# Fitting a nanobody to a helix-turn-helix protein

How does a binder grip a surface that is partly greasy and partly charged? Our target is a helix-turn-helix domain-containing protein from Alphaproteobacteria. The site mixes small nonpolar side chains with glutamates and an arginine, all comfortable in water, so a nanobody must offer something in return for covering them.

Target sequence: MSTYLTQREAAEALRLSERTLERHRLTGTGPRFVKAGRRVLYRPADIEAWAEANTYASTSESKEVANG

Starting nanobody: QVQLVESGGGSVQAGGSLRLSCAASGSDLKPILMGWFRQAPGKEREGVAALYPGLGSIYYANSVKGRFTVSLDNAKNTVYLQMNSLKPEDTALYYCAAADRWSRRRLRPEAYDYWGQGTQVTVSA

In silico complex, binder last:
């Protein structure tokens, strides 16, 4: 039972490139993460919370949430 | 275009065990969300368990916690539902379901797009 995912595993689960996930981390717009020395790790629960919050029914809904 | 086929249903006495299987095919990508549901005659379809295969996260309905266990075999693209300490109240048609979305409502049928045909589980007193 894995308790943490690497950046590559997290990106694959989210269907994002690693570069995109890294950009989200650097801009503070991605899932919460844990630093273990030089490594960046993700908890499954933090990935799902972020992914669930970023699921929109339409472009209008996502735009409205971003402005609110 | 995910196709889901359940198997492993049958009849057992109360206190017994069964293991259901759900084989997924027809897509290069694993579903984001998978779930087990059941429907007894005259009742609404209800969530039993849900998982995010890419993360390994698993969620259970309160009525089955401690008795049912979900596992995943990535090599076979198959999800299992191990049902222990079965009760007559567990009698139902059991469905496997999948979706390509994330959902806080993961135990609700409305979160799912693809459904198997179901496999019958009957638990006698």
């Amino acid at each position: 039972m894995s308790t943490y995912l690497t950046q590559r595993e997290a990106a694959e689960a989210l269907r994002l490139s690693e570069r995109t996930l890294e950009r989200h981390r650097l801009t503070g717009t991605g899932p919460r993460f844990v630093k273990a020395g030089r490594r960046v790790l993700y908890r499954p629960a933090d990935i799902e919370a972020w992914a669930e919050a970023n699921t929109y029914a339409s472009t209008s809904e996502s735009k409205e949430v971003a402005n609110g | 275009q995910v196709q889901l086929v359940e198997s492993g249903g049958g009849s057992v006495q109360a206190g017994g065990s069964l293991r259901l299987s759900c084989a997924a095919s027809g897509s290069d990508l694993k579903p984001i969300l998978m779930g087990w549901f059941r429907q007894a005659p005259g009742k609404e379809r209800e969530g039993v368990a849900a998982l995010y295969p890419g993360l390994g996260s698993i969620y259970y309905a309160n009525s089955v916690k401690g008795r049912f266990t979900v596992s995943l075999d990535n090599a076979k693209n198959t999800v299992y539902l191990q049902m222990n300490s079965l009760k007559p109240e567990d009698t139902a048609l059991y469905y496997c379901a999948a979706a390509d979305r994330w959902s806080r409502r993961r135990l609700r049928p409305e979160a799912y797009d693809y459904w198997g045909q179901g496999t019958q589980v009957t638990v006698s007193a």

Every structure and binding effect here is a prediction from computer-built interfaces, and nothing has been measured. Numbering is sequential along each chain, with no antibody scheme. All swaps are in the nanobody, each made on the best design so far.

## D100→L and R104→P

In CDR3, D100 forms a salt bridge with target R15, and R104 rests against target E52 and A53. Say we introduce D100→L and R104→P: gain, loss, or no real change in predicted binding?

Loss. The variant has no reliable modelled pose. Leucine cannot pair with arginine, and proline restricts the backbone, so either could be responsible.

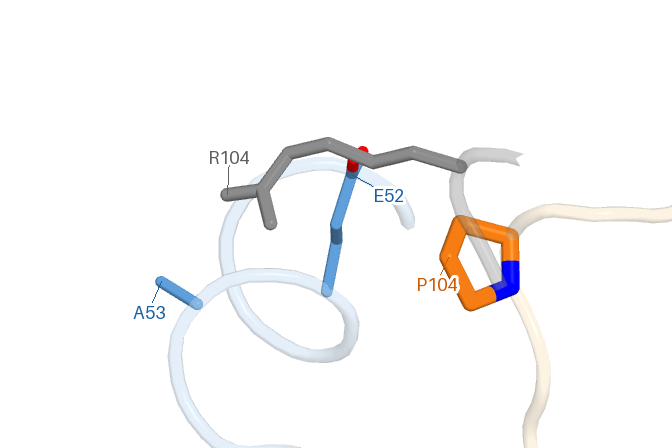
R104→P beside target E52 and A53, with the old side chain gray, the new one orange and target residues blue. The close-ups each come from a single predicted structure, whose polar contacts are dashed; only those that persist from model to model count as bonds in the text.

## Y59→L and R106→S

Y59 in CDR2 lies against target E48 and hydrogen-bonds to it, while R106 in CDR3 makes salt bridges with target E48 and E52. Are Y59→L and R106→S tolerated without loss of predicted affinity?

No, it falls sharply, and the binder's placement becomes uncertain. Removing a hydrogen-bond donor and a positive charge together probably leaves these glutamates short of partners.

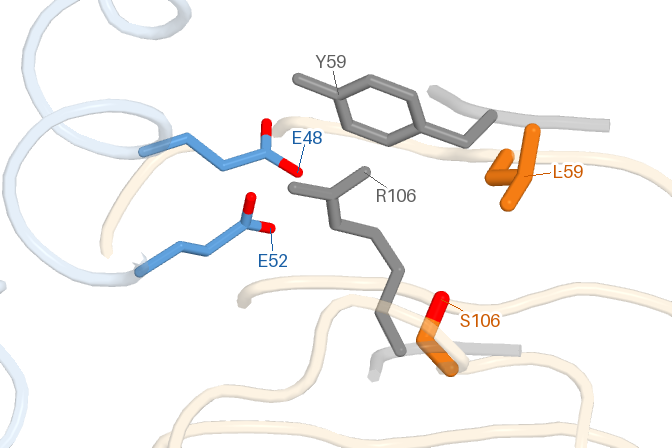
R106→S and Y59→L with target E48 and E52.

## P31→D and L55→Y

P31 in CDR1 only grazes target R15, and L55 in CDR2 nestles among target A13, P44, I47 and E48. True or false: P31→D with L55→Y is predicted to favor binding.

False; the pair strongly disfavors it, and no trustworthy pose emerges. Tyrosine may be too bulky for the leucine's place, though losing the proline could also matter.

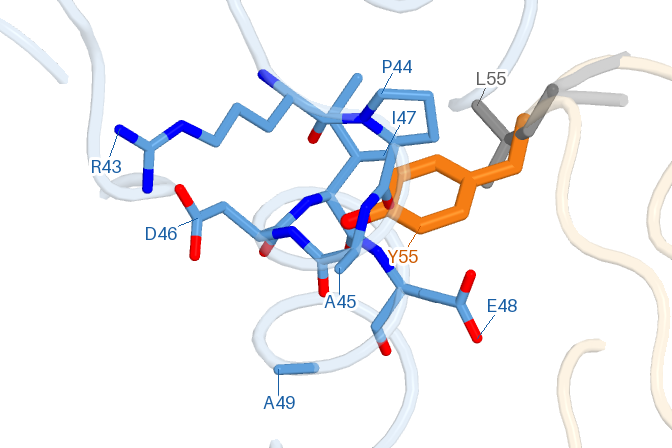
L55→Y laid onto the earlier design's pose, near target P44, I47 and E48.

## P31→G and G54→T

P31 sits at the edge of target R15, and G54 in CDR2 brushes target L5 and A13. What consequence do P31→G and G54→T have for predicted binding?

It becomes weaker, with no dependable pose. Such light contacts explain little. Glycine may loosen CDR1, or the branched threonine may strain CDR2.

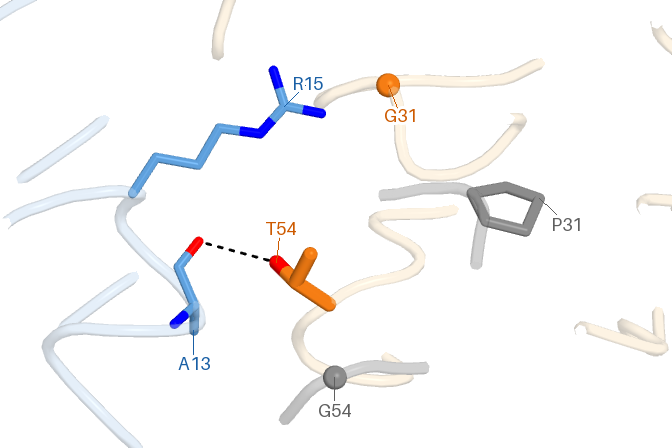
G54→T and P31→G with target A13 and R15.

## P31→Q and S103→D

P31 hardly meets target R15, and S103 in CDR3 has equally slight contact with target E52. How do P31→Q and S103→D affect the computed thermodynamic favorability of binding?

It goes down, and the arrangement of the complex is left in doubt. Aspartate could be repelled by target E52, and CDR1 again loses proline's rigidity.

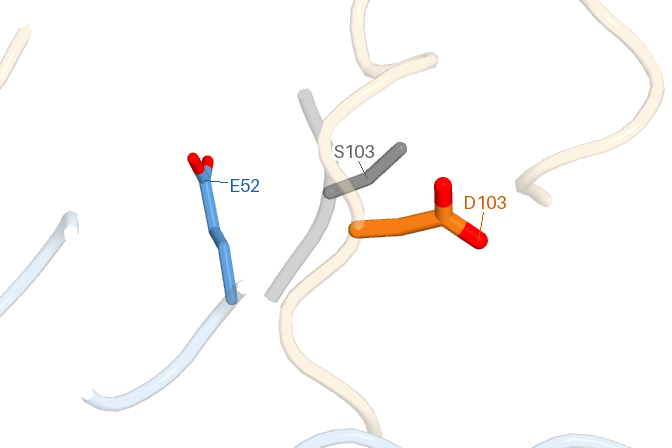
S103→D beside target E52.

## L55→V and R104→Y

L55 contacts target A13, P44, I47 and E48, while R104 lies along target E52 and A53. Say we make L55→V and R104→Y: does predicted binding gain, lose or hold steady?

It loses heavily, and the binder finds no convincing position. Valine may be too short to fill the leucine's space, and tyrosine removes a positive charge from beside a glutamate.

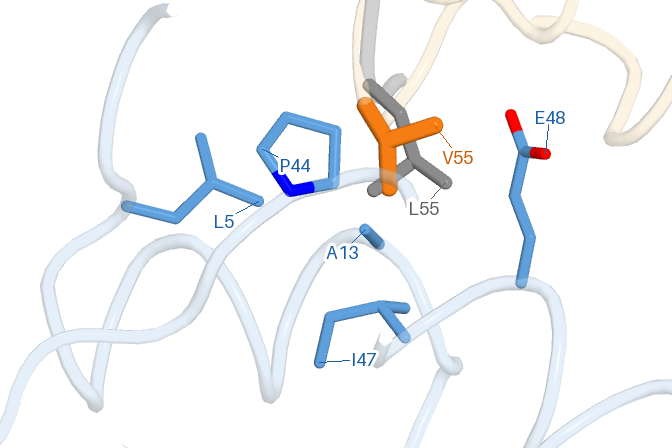
L55→V among target L5, A13, P44, I47 and E48.

## P31→F and D100→A

P31 skims target R15, the same arginine that D100 holds in a salt bridge. Can the binder take P31→F and D100→A without losing predicted affinity?

No, affinity is lost and the pose is unresolved. Alanine cannot make the salt bridge, a likely cost. Every variant lacking P31 has also fared worse, though always with a second swap.

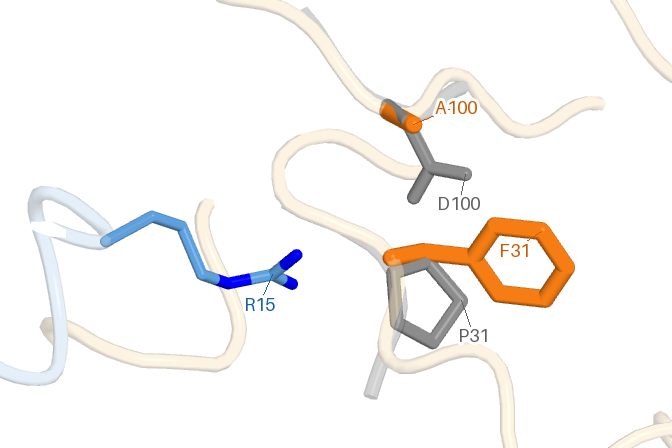
D100→A and P31→F around target R15.

## L55→F and R104→E

L55 occupies the patch around target P44 and I47, and R104 touches target E52 and A53. True or false: L55→F with R104→E should favor binding in the model.

False; binding is greatly disfavored, with no credible pose. Glutamate would put like charge beside target E52. Larger and smaller replacements for L55 have now accompanied large losses, which suggests that leucine's shape matters. The starting nanobody remains the best design so far.

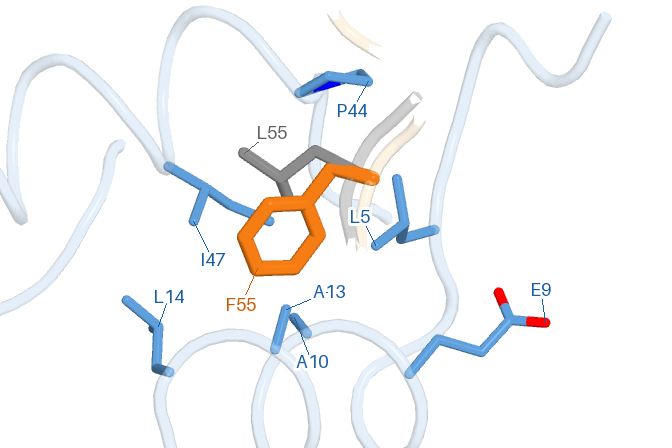
L55→F laid onto the earlier design's pose, near target A13, L14, P44 and I47.

## L29→R and Y59→H

L29 in CDR1 scarcely reaches target R15, while Y59 contacts and hydrogen-bonds to target E48. What do L29→R and Y59→H do to predicted binding?

It becomes stronger, and both swaps carry forward. H59 keeps the contact and hydrogen bond with target E48, which the earlier leucine could not have fully done. R29 now lies against target R15 despite their like charges. Arginines can stack their flat ends, which may offset repulsion, but neither swap can be credited alone.

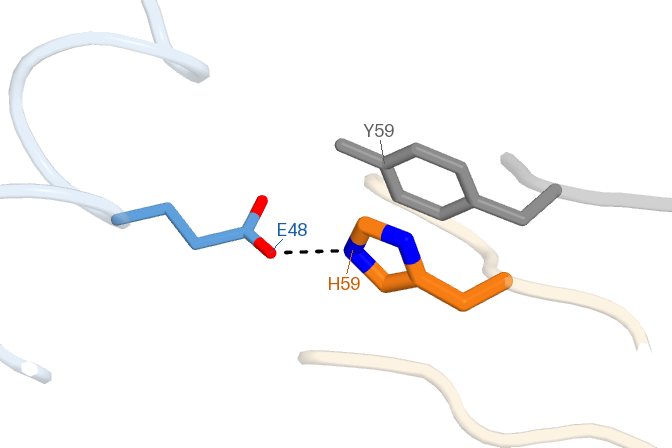
Y59→H beside target E48.

## R29→D and S103→W

R29 leans on target R15, and S103 just brushes target E52. Does the computed favorability of binding rise, fall or hold with R29→D and S103→W?

It falls. W103 reaches target T55, but D29 makes only glancing contact with target R15 and forms no salt bridge. Close contact may be worth more here than an opposite charge, although the tryptophan could carry its own cost.

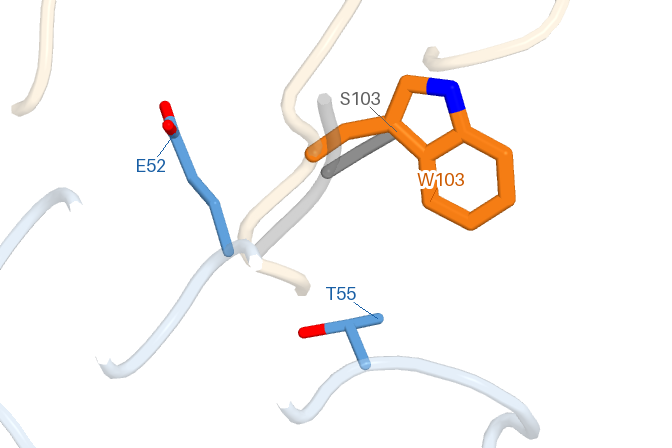
S103→W with target E52 and T55.

## K30→R and W102→R

The backbone of K30 in CDR1 hydrogen-bonds to target R15. W102 in CDR3 covers target L14, A51 and E52, with a backbone hydrogen bond to target T55. Say we introduce K30→R and W102→R: a predicted gain, loss, or no real change?

A large loss, with no settled pose. Arginine could keep the backbone bond at 30, so suspicion falls mainly on 102, where a charged chain replaces a ring on a largely nonpolar surface.

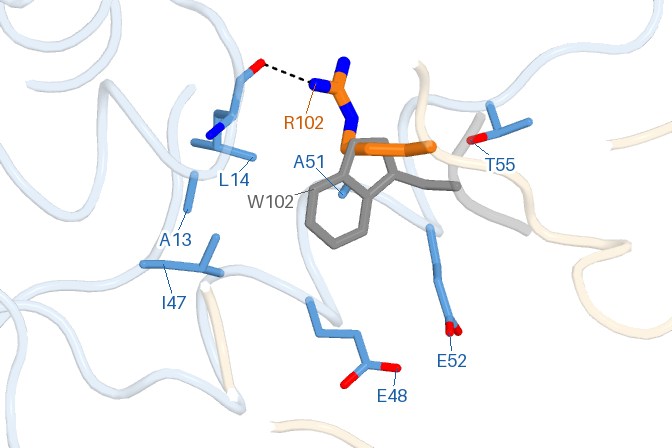
W102→R among target A13, L14, I47, E48, A51, E52 and T55.

## S57→K and D100→W

S57 in CDR2 hydrogen-bonds to target E48, and D100 pairs with target R15. Does predicted affinity survive S57→K and D100→W?

No, it drops steeply, and the binder cannot be placed with confidence. The acid at 100 is gone again, and lysine, despite its suitable charge, may be too long for the serine's spot.

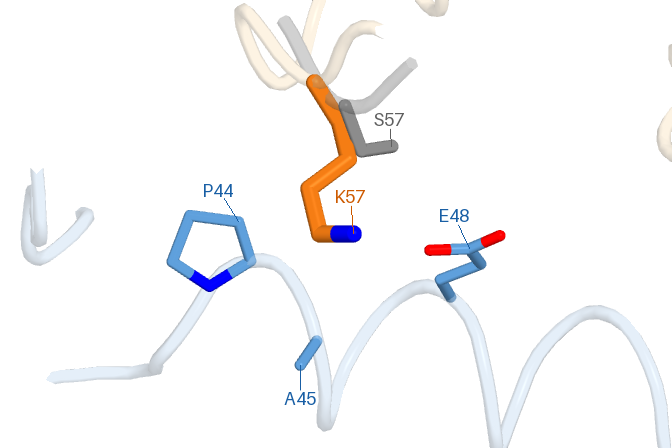
S57→K near target P44, A45 and E48.

## S57→N and W102→F

S57 bonds to target E48, while W102 spreads over target L14, A51 and E52. True or false: S57→N with W102→F is expected to favor binding.

False; binding is about the same, and the swaps are not kept. N57 retains the bond to target E48, touches target P44 and hydrogen-bonds to its backbone. F102 keeps target L14, A51 and the backbone bond to T55 but loses E52, while the binder's D100 settles against target R15. Small gains and losses may cancel.

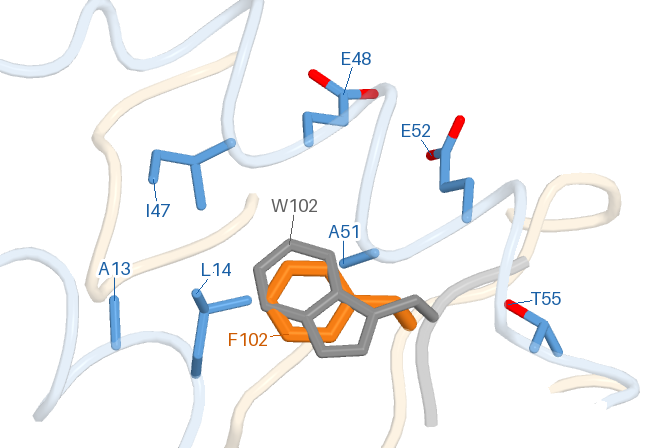
W102→F among target A13, L14, I47, E48, A51, E52 and T55.

## W102→Y

W102 still sits on target L14, A51 and E52, its backbone bonded to target T55. What consequence does W102→Y alone have for predicted binding?

It becomes stronger, and the swap is kept. Y102 preserves those contacts, touches target A13 and hydrogen-bonds to its backbone. The binder's D100 also rests on target R15, as it did with phenylalanine. Tyrosine's likely advantage is a ring for the nonpolar surface combined with a hydroxyl that reaches the backbone.

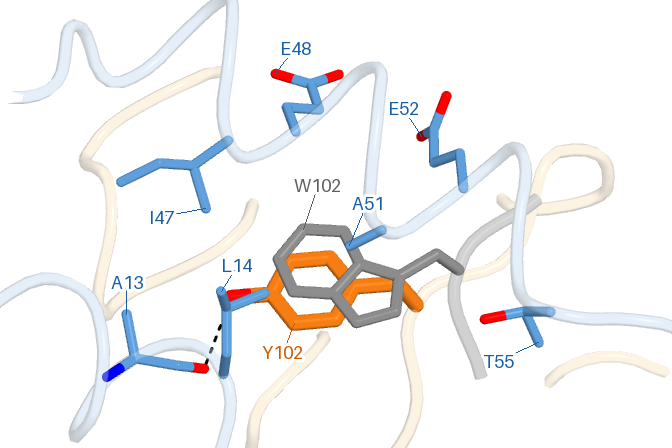
W102→Y among target A13, L14, I47, E48, A51, E52 and T55.

## D100→E and R106→K

D100 lies against target R15 in a salt bridge, and R106 at this stage bridges only to target E52. How is the computed favorability of binding affected by D100→E and R106→K?

It goes up, and both swaps stay. E100 maintains the salt bridge with target R15, while K106 pairs with target E48 as well as E52. Unlike earlier swaps at these positions, these preserve charge, and one or both probably place it better.

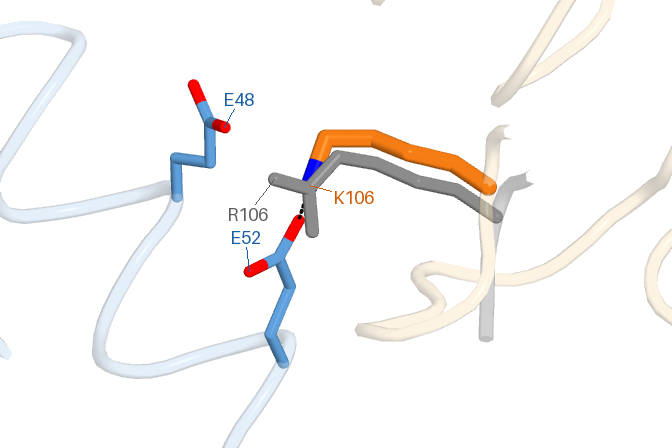
R106→K with target E48 and E52.

## G54→L and D113→K

G54 lightly touches target L5 and A13, and D113 in CDR3 has no lasting contact with the target. Say we make G54→L and D113→K: gain, loss, or no real change in the prediction?

Gain, and both are kept. L54 rests on target A13, plausibly adding nonpolar contact, so the earlier threonine variant did not show that glycine is required. K113 also lacks steady contact, though its charge might help at a distance near the target's acids.

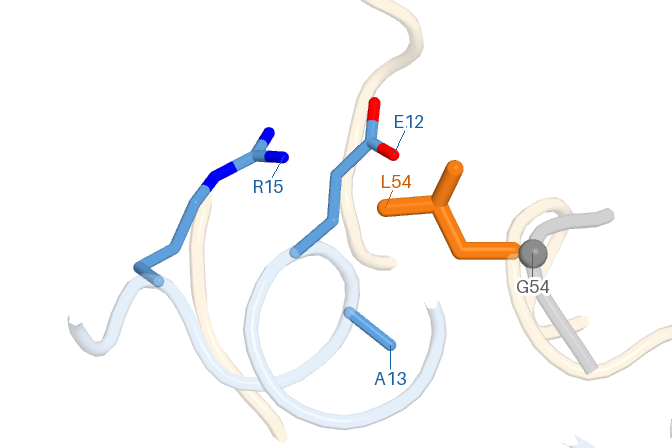
G54→L near target E12, A13 and R15.

## What this target wants from a binder

The best design overall carries L29→R, G54→L, Y59→H, D100→E, W102→Y, R106→K and D113→K. Its modelled interface is confident, and it is predicted to bind far better than the start.

Final nanobody: QVQLVESGGGSVQAGGSLRLSCAASGSDRKPILMGWFRQAPGKEREGVAALYPLLGSIHYANSVKGRFTVSLDNAKNTVYLQMNSLKPEDTALYYCAAAERYSRRKLRPEAYKYWGQGTQVTVSA

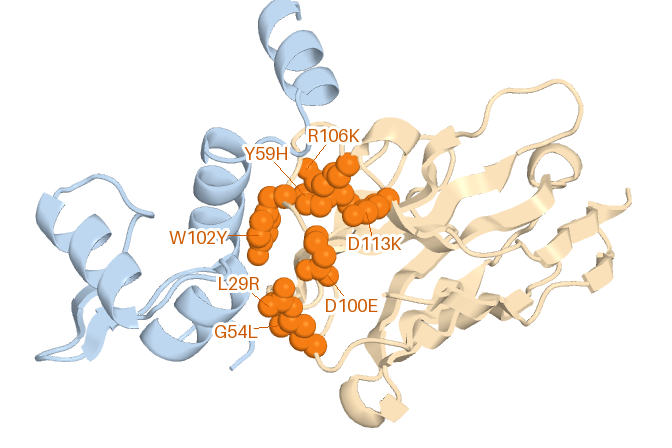
The whole final complex, with the target pale blue, the binder pale orange and side chains that differ from the start as orange spheres.

Around target E48 and E52, the predictions favor hydrogen-bond donors and positive charge: the binder's Y52, S57, H59 and K106, with R104 alongside. At target R15, they favor an acid at binder position 100, supported by contact from R29 and I32 and the backbone of K30.

For the nonpolar surface, they favor leucines at binder positions 54 and 55, against target A13 and I47 respectively. Position 102 suits an aromatic ring, preferably tyrosine, whose hydroxyl can reach the backbone of target A13. That is the only swap tested alone, so the other preferences are less certain.

The predictions argue against removing the charge at binder position 100 or 106, resizing L55, putting arginine at 102, adding acids beside the target's glutamates, or replacing P31. They favor keeping each key contact's chemistry while adjusting its reach and shape.